# Mutating an antibody Fv against ribosomal protein bS16

The target is bacterial small ribosomal subunit protein bS16: MATVIRLTRVGRKKKPFYRIVVTDSRKRRDGGWIESIGYYNPLNPDFKNINKERLDYWIGVGAKMSDRVKEITK

The starting Fv, numbered sequentially along each chain: VH: EVQLVESGGGLVQPGGSLRLSCAASGYTFSESLIHWVRQAPGKGLEWVARVDPFDGSTSYNQKFKGRFTLSVDNSKNTAYLQMNSLRAEDTAVYYCARDALFWWGQGTLVTVSS VL: DIQMTQSPSSLSASVGDRVTITCRSSQSIDSGDYYSYLHWYQQKPGKAPKLLIYTTSKLESGVPSRFSGSGSGTDFTLTISSLQPEDFATYFCSQSDTSSSTFGQGTKVEIK

In silico complex, binder last:
Amino acid sequence: MATVIRLTRVGRKKKPFYRIVVTDSRKRRDGGWIESIGYYNPLNPDFKNINKERLDYWIGVGAKMSDRVKEITK
Amino acid sequence: EVQLVESGGGLVQPGGSLRLSCAASGYTFSESLIHWVRQAPGKGLEWVARVDPFDGSTSYNQKFKGRFTLSVDNSKNTAYLQMNSLRAEDTAVYYCARDALFWWGQGTLVTVSS
Amino acid sequence: DIQMTQSPSSLSASVGDRVTITCRSSQSIDSGDYYSYLHWYQQKPGKAPKLLIYTTSKLESGVPSRFSGSGSGTDFTLTISSLQPEDFATYFCSQSDTSSSTFGQGTKVEIK
């Protein structure tokens, strides 16, 4: 099993809003998480935030970012 | 550095009320869930409830629903546990914790005694 | 509602002993549709629980390598390979999720 950093939905279908979360790769995308480290609004990209210190910690212990998280954090 | 600091514990008589606070720092408050977990003296841990500061939604251990109410004040980065109709068996240290219980505060003691 | 049962409730051991604590969930917590995180905590008197192992087997930063976790399905184990004086404490497992959590009743590890 692998630790991954990916998006999980918190908004409604018509008003999407995502948390950037650390989870197990076997968890369903919208299941629970270990730690939430940020958020992202795809309809307004200015509404995003990521906790850089926590991101660096999880990457340092081997977590993998999903492609969508990689794109958001460039 | 994520920090959670509980306060508001103290001595209260049976039937009384008390409001506990969990002040959070080191992250954006609305991005993570806050849980309350309690521990009676010499006993194990018991999950009480959680709140999502993003929208104020809550989930309660059924044992406590109706007597305990969670709320948040995002302007103060603080979650509150309102405890009503307190009983002697509610005597415990109350902890707040973040997300999947990865981060914990130091706890605040509630003593319910006549 | 998932119940967690720890065994034993307490044990006495000497420095250098191998200690094994088990935790059993009332249903599987590692299936694809229902997956929860199995954590292990150490707690010393008057202190908050300290995370030792997260997601069954992963060591938290700063935790000595003598601690290890394993298991799957309903059966999980915390092992201390060579007990040290600072390891006398109470240990808890949890199945933790963002919607709810439950805990084992704890295992007190005492000096013999």

Every structure and binding verdict here comes from computation rather than experiment.

## Trial 1

Q: Heavy E31→F with light T98→S would impair predicted recognition of the target. True?

A: Not true; predicted recognition stays about steady, and the starting design remains the parent sequence. In CDR-H1, heavy F31 keeps the backbone hydrogen bonds to target R19 and S36, which need no particular side chain, and extends its contacts from I37 and Y39 to G38 and N49. In CDR-L3, the smaller light S98 still meets target W33 but leaves G32.

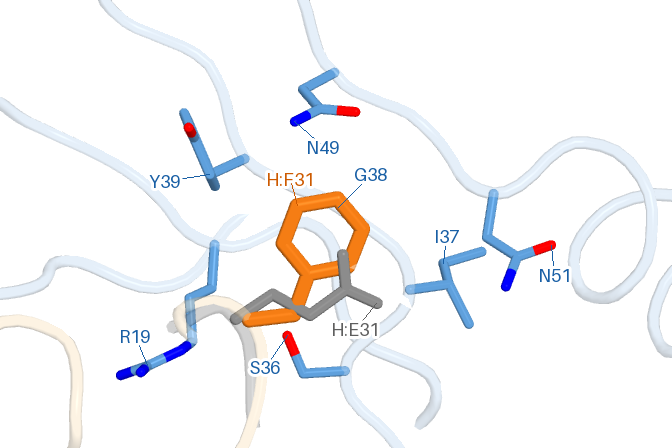
Heavy E31→F near target R19, S36 and Y39, with the old side chain gray, the new one orange and target residues blue. Each close-up shows one of several predicted models, with close polar atoms joined by dashes; the discussion ignores those that don't recur across predictions.

## Trial 2

Q: Is predicted binding preserved, improved or reduced following heavy E31→F and F102→G?

A: Preserved, so neither mutation is kept. Heavy F31 behaves as before. Glycine removes the CDR-H3 ring that lay against target I34 and W58, and hydrogen bonds to target N49, S36 and Y57 disappear, while light Y35 gains contact with R28. The ring seems dispensable here, unless other changes offset its loss.

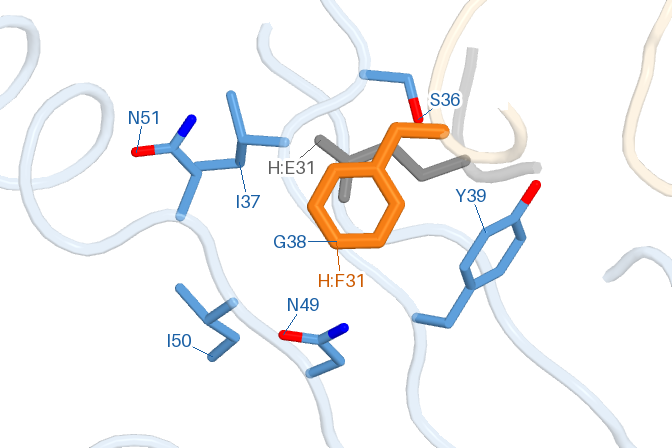
Heavy E31→F beside target I37, G38, Y39 and N49.

## Trial 3

Q: Should light S36→Q, T55→D and T98→L go into the affinity-maturation round?

A: No; they seem to undermine predicted binding severely. In the parent sequence, light S36 grazes target K27, light T55 rests against I34, and light T98 meets G32 and W33. The variant cannot be placed reliably, so any explanation is tentative: aspartate may suit the hydrophobic I34 poorly, or the larger side chains may crowd the target's loop.

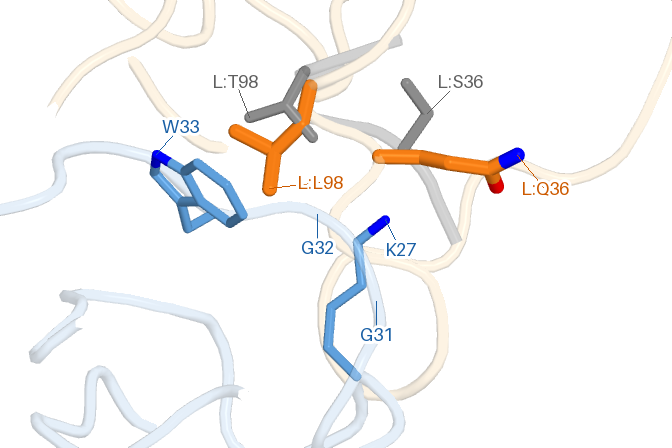
Light T98→L and S36→Q laid onto the earlier pose, near target K27, G32 and W33.

## Trial 4

Q: Would heavy S30→A and E31→R with light S36→K and K58→T make a stronger or a weaker candidate?

A: Much weaker, the prediction suggests, with no dependable binding arrangement. Heavy S30 and E31 had hydrogen-bonded to target R19 through the backbone. Light S36 had just reached target K27, and light K58 had brushed M1 and T3. New positive charges near R19 and K27 could be repelled, though no mutation is tested alone.

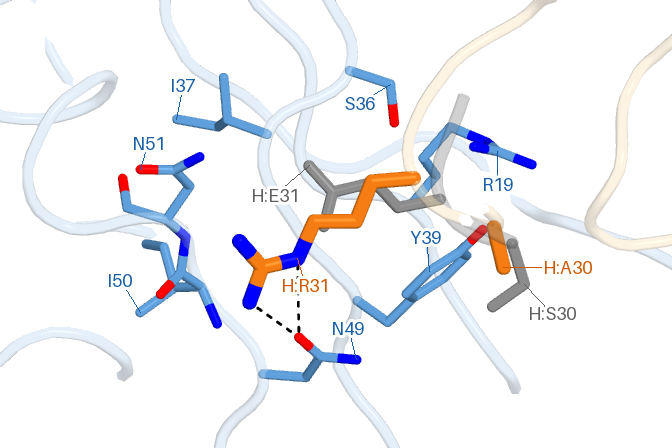
Heavy E31→R and S30→A near target R19, S36 and Y39.

## Trial 5

Q: Should I prioritize heavy T28→I and D52→S with light Y35→H and S61→Q?

A: No; predicted binding falls sharply, and the complex becomes uncertain. Isoleucine cannot repeat heavy T28's hydrogen bond to target N49, and serine cannot replace heavy D52's salt bridge with R19. Light Y35 had lain along target R26 and K27, and light S61 against Y57. Losing the salt bridge is one plausible cause.

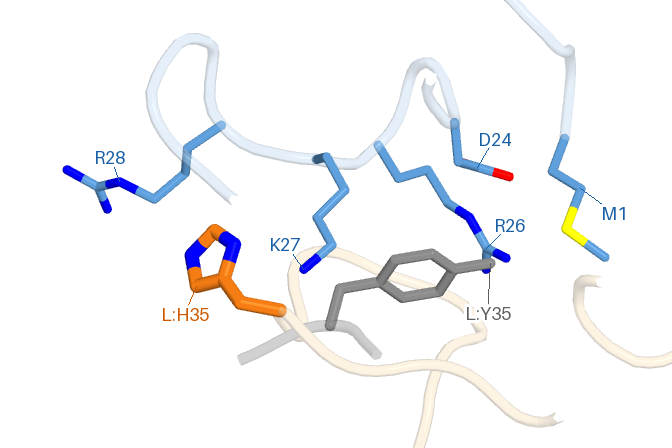
Light Y35→H laid onto the earlier pose, beside target R26 and K27.

## Trial 6

Q: Heavy T28→N and E31→K with light K58→R would impair predicted recognition. True?

A: True; it is predicted to suffer badly, and no reliable placement emerges. The mutations at heavy 28, which bonded to target N49, and light 58, at the interface's edge, are fairly conservative. As in trial 4, heavy 31 turns positive near target R19. Since phenylalanine is tolerated there, adding positive charge looks more suspect than losing the acid.

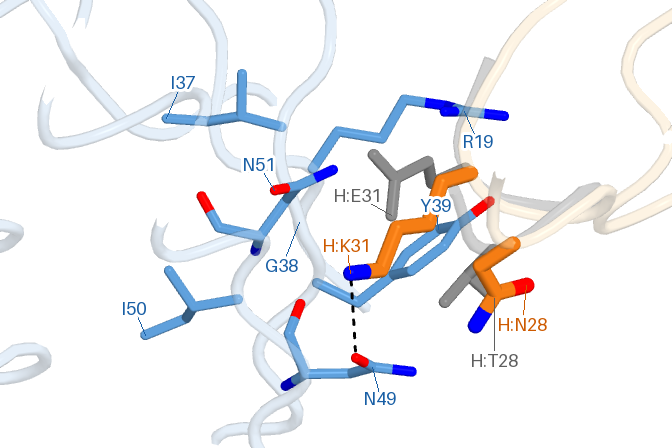
Heavy E31→K and T28→N near target R19, Y39 and N49.

## Trial 7

Q: Is predicted binding preserved, improved or reduced following heavy E31→F with light Y54→N, S61→R and T98→S?

A: Improved, and this variant becomes the parent sequence. Light 54, a framework position, trades contact with target W58 for a hydrogen bond to Y57. Light R61 only skirts target E53, D56 and Y57, while light K58 settles against W58 and V61 on the same helix. Heavy F31 meets the target aromatics F17 and Y39, and light S98 hydrogen-bonds to W33's backbone. Heavy T28 moves from target N49 to Y39.

The mutations at heavy 31 and light 98 were neutral together in trial 1, so the gain probably depends on one or both of the others.

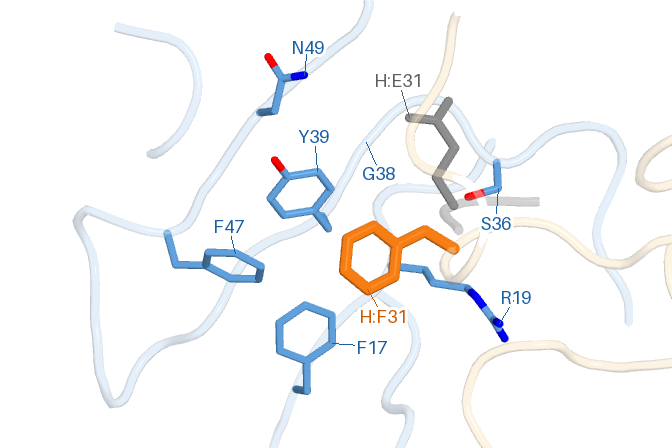
Heavy E31→F among target F17, R19 and Y39.

## Trial 8

Q: Should light S31→D, T56→I and S96→V go into the affinity-maturation round?

A: Yes; they seem to boost predicted binding, and all join the parent sequence. None holds a lasting target contact, and only light S31 had even grazed the target, at R26. Elsewhere, light Y37 regains a hydrogen bond to target G32, light N54 meets W58 and light T55 returns to I34, but light D97 loses its salt bridge with K27. The contacts do not clearly explain the gain; the light loops may be subtly reshaped.

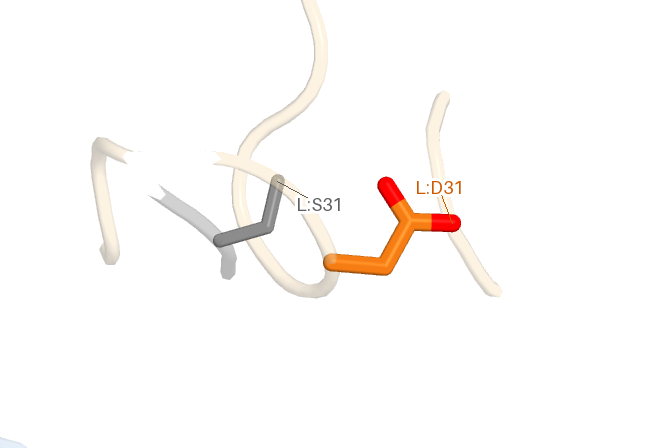
Light S31→D, with no target residue close enough to draw.

## Trial 9

Q: Would the light T55→V and L59→N variant be a stronger or a weaker candidate?

A: Stronger, by prediction, and both CDR-L2 mutations are carried forward. Valine replaces threonine's hydroxyl with a methyl, keeping target I34 and adding M1, which plausibly suits these hydrophobic neighbours. Light N59 retains the backbone hydrogen bond to target Y57. Light K58 also bonds to Y57 and light R61 reaches E53, while heavy F102 shifts from target I34 and W58 to E35.

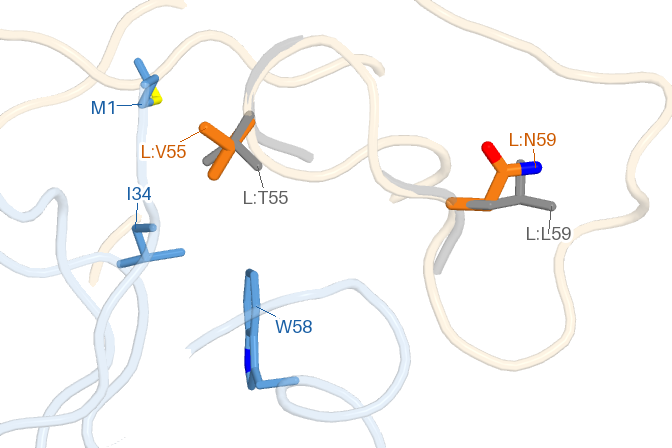
Light T55→V and L59→N near target M1, I34 and W58.

## Trial 10

Q: Should I prioritize heavy T28→H and F54→L with light V55→R and K58→L?

A: No; predicted binding falls, so the parent sequence stands. Light R55 forms a salt bridge with target D24, but leaves M1 and sits near the like-charged R26, which may cancel the benefit. Light L58 keeps target V61 but loses the backbone bond to Y57. In CDR-H2, heavy L54 keeps target V10 and meets R19, but gives up G11 and F17. Heavy H28 still touches target Y39.

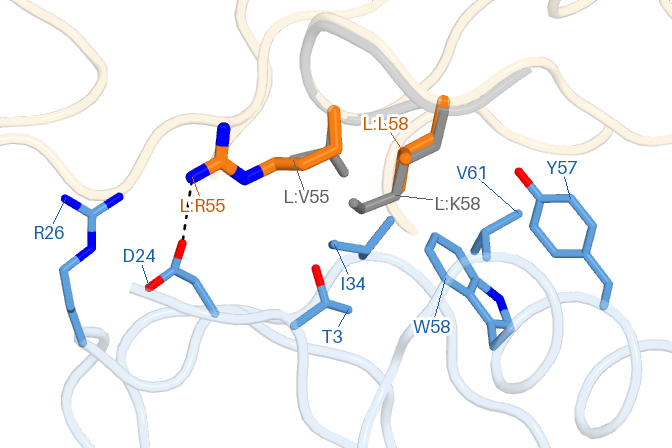
Light V55→R and K58→L near target D24, R26, I34 and V61.

## Trial 11

Q: Heavy S30→N with D99→L would impair predicted recognition. True?

A: True; the predicted loss is large, and the binding arrangement is no longer trustworthy. Heavy S30 bonded to target R19 through its backbone, which asparagine could in principle do too. Heavy D99 in CDR-H3 hydrogen-bonded to target W33 and the backbone of S36. Leucine has no polar group to take over, making it the likelier cause.

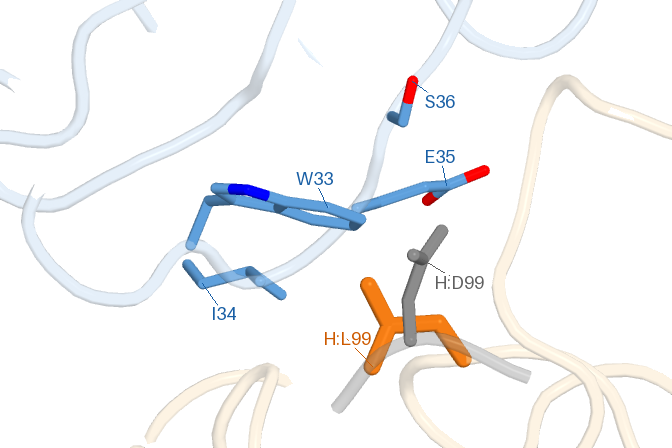
Heavy D99→L beside target W33, I34, E35 and S36.

## Trial 12

Q: Is predicted binding preserved, improved or reduced following light Y35→S and H39→Y?

A: Greatly reduced. In CDR-L1, light S35 keeps the backbone bond to target K27, but loses tyrosine's hydrogen bond to R26 and its broad contact with both residues. Light Y39 sits more firmly against target I34 than histidine did, while neighbouring bonds to G32 and Y57 vanish. The missing ring, crowding by the new one, or both may be responsible.

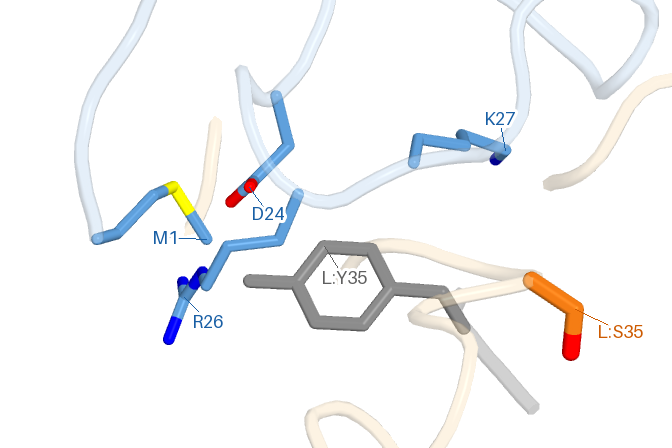
Light Y35→S beside target R26 and K27.

## Trial 13

Q: Should heavy A100→L and F102→Y with light N54→Y go into the affinity-maturation round?

A: No; they seem to undermine predicted binding heavily. The antibody shifts, and heavy L100 loses the backbone pairing that alanine made with target I34, perhaps because leucine is too bulky. Heavy Y102 leaves target E35 to hydrogen-bond with R54. Light Y54 covers target I34 and W58 but drops the bond to Y57, and light Y35 and Y37 lose some of their hold.

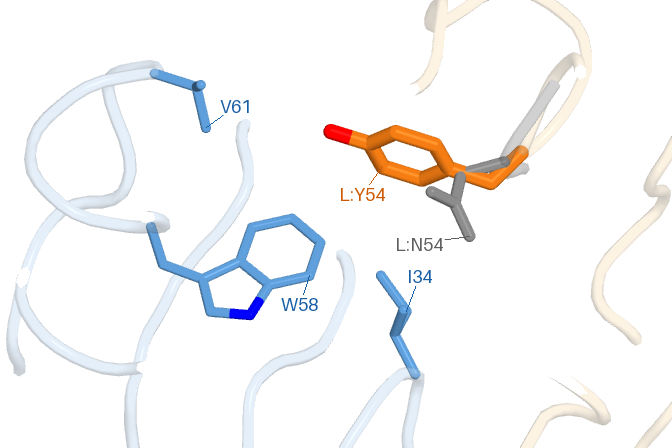
Light N54→Y near target I34, W58 and V61, with the old binder laid onto the new pose.

## Trial 14

Q: Would heavy D99→E with light E60→D and R61→L make a stronger or a weaker candidate?

A: Weaker, it is predicted. Heavy E99 keeps the charge but loses aspartate's hydrogen bonds to target W33 and S36, and heavy A100 comes away from I34. The extra length probably misplaces the carboxylate. Light D60 preserves the salt bridge with target R54. Light L61 touches target E53 and Y57, shedding both the salt bridge with E53 and the like-charge approach to R54.

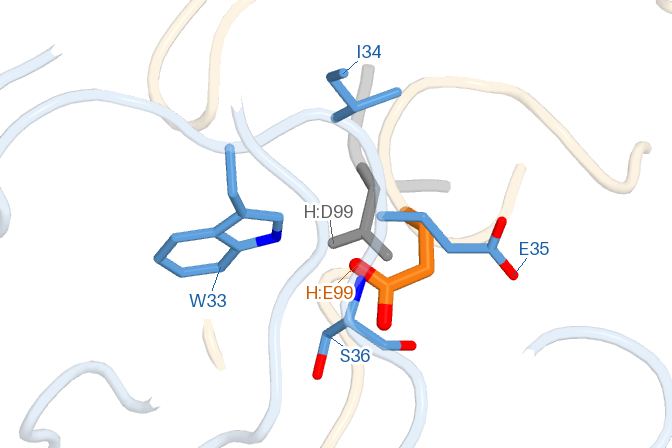
Heavy D99→E beside target W33, E35 and S36.

## Trial 15

Q: Should I prioritize heavy D99→G with light Y37→F?

A: No; predicted binding falls steeply. Heavy G99 makes no lasting contact, and heavy A100 again loses its backbone pairing with target I34. Light F37 still lies against target W33 and I34, but without a hydroxyl it loses the hydrogen bonds to T23 and the backbones of D24 and G32. Either loss could account for the drop.

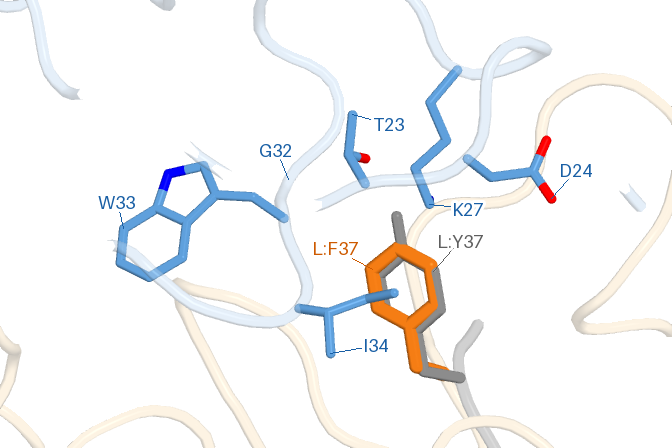
Light Y37→F among target T23, D24, G32, W33 and I34.

## What the predictions favor

The best design comes from trial 9 and carries the mutations of trials 7, 8 and 9. It is predicted to bind far better than the start, with moderate confidence in its interface.

Its sequence is: VH: EVQLVESGGGLVQPGGSLRLSCAASGYTFSFSLIHWVRQAPGKGLEWVARVDPFDGSTSYNQKFKGRFTLSVDNSKNTAYLQMNSLRAEDTAVYYCARDALFWWGQGTLVTVSS VL: DIQMTQSPSSLSASVGDRVTITCRSSQSIDDGDYYSYLHWYQQKPGKAPKLLINVISKNERGVPSRFSGSGSGTDFTLTISSLQPEDFATYFCSQVDSSSSTFGQGTKVEIK

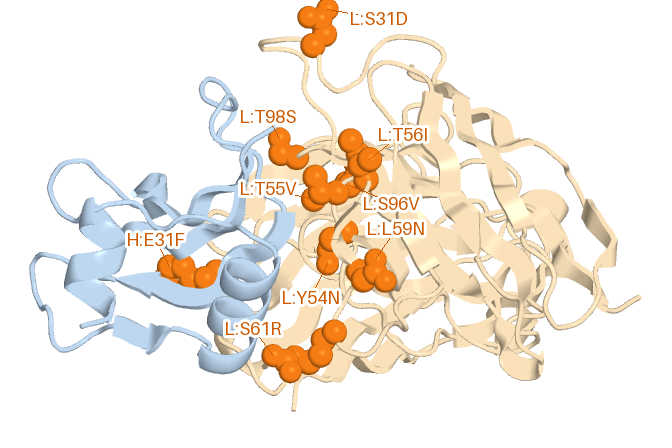
The final complex, with the target pale blue, the binder pale orange and side chains that differ from the start as orange spheres.

Mutations always came in groups, so single-position preferences are inferences. Around target W33 to S36, the predictions favor a short acid at heavy 99, a small residue at heavy 100, and tyrosine with its hydroxyl at light 37. Target R26 and K27 suit another tyrosine at light 35.

Near target R19, they favor aspartate at heavy 52, with aromatic rings at heavy 31 and 54 for the nearby Y39 and F17. Target M1 and I34 suit a small hydrophobic residue at light 55. Along the target helix, they favor asparagine at light 54 for Y57, an acid at light 60 for R54, and arginine at light 61 for E53.

They argue against positive charge at heavy 31, either charge at light 55, bulk at heavy 100, and replacing heavy D99, light Y35 or light Y37.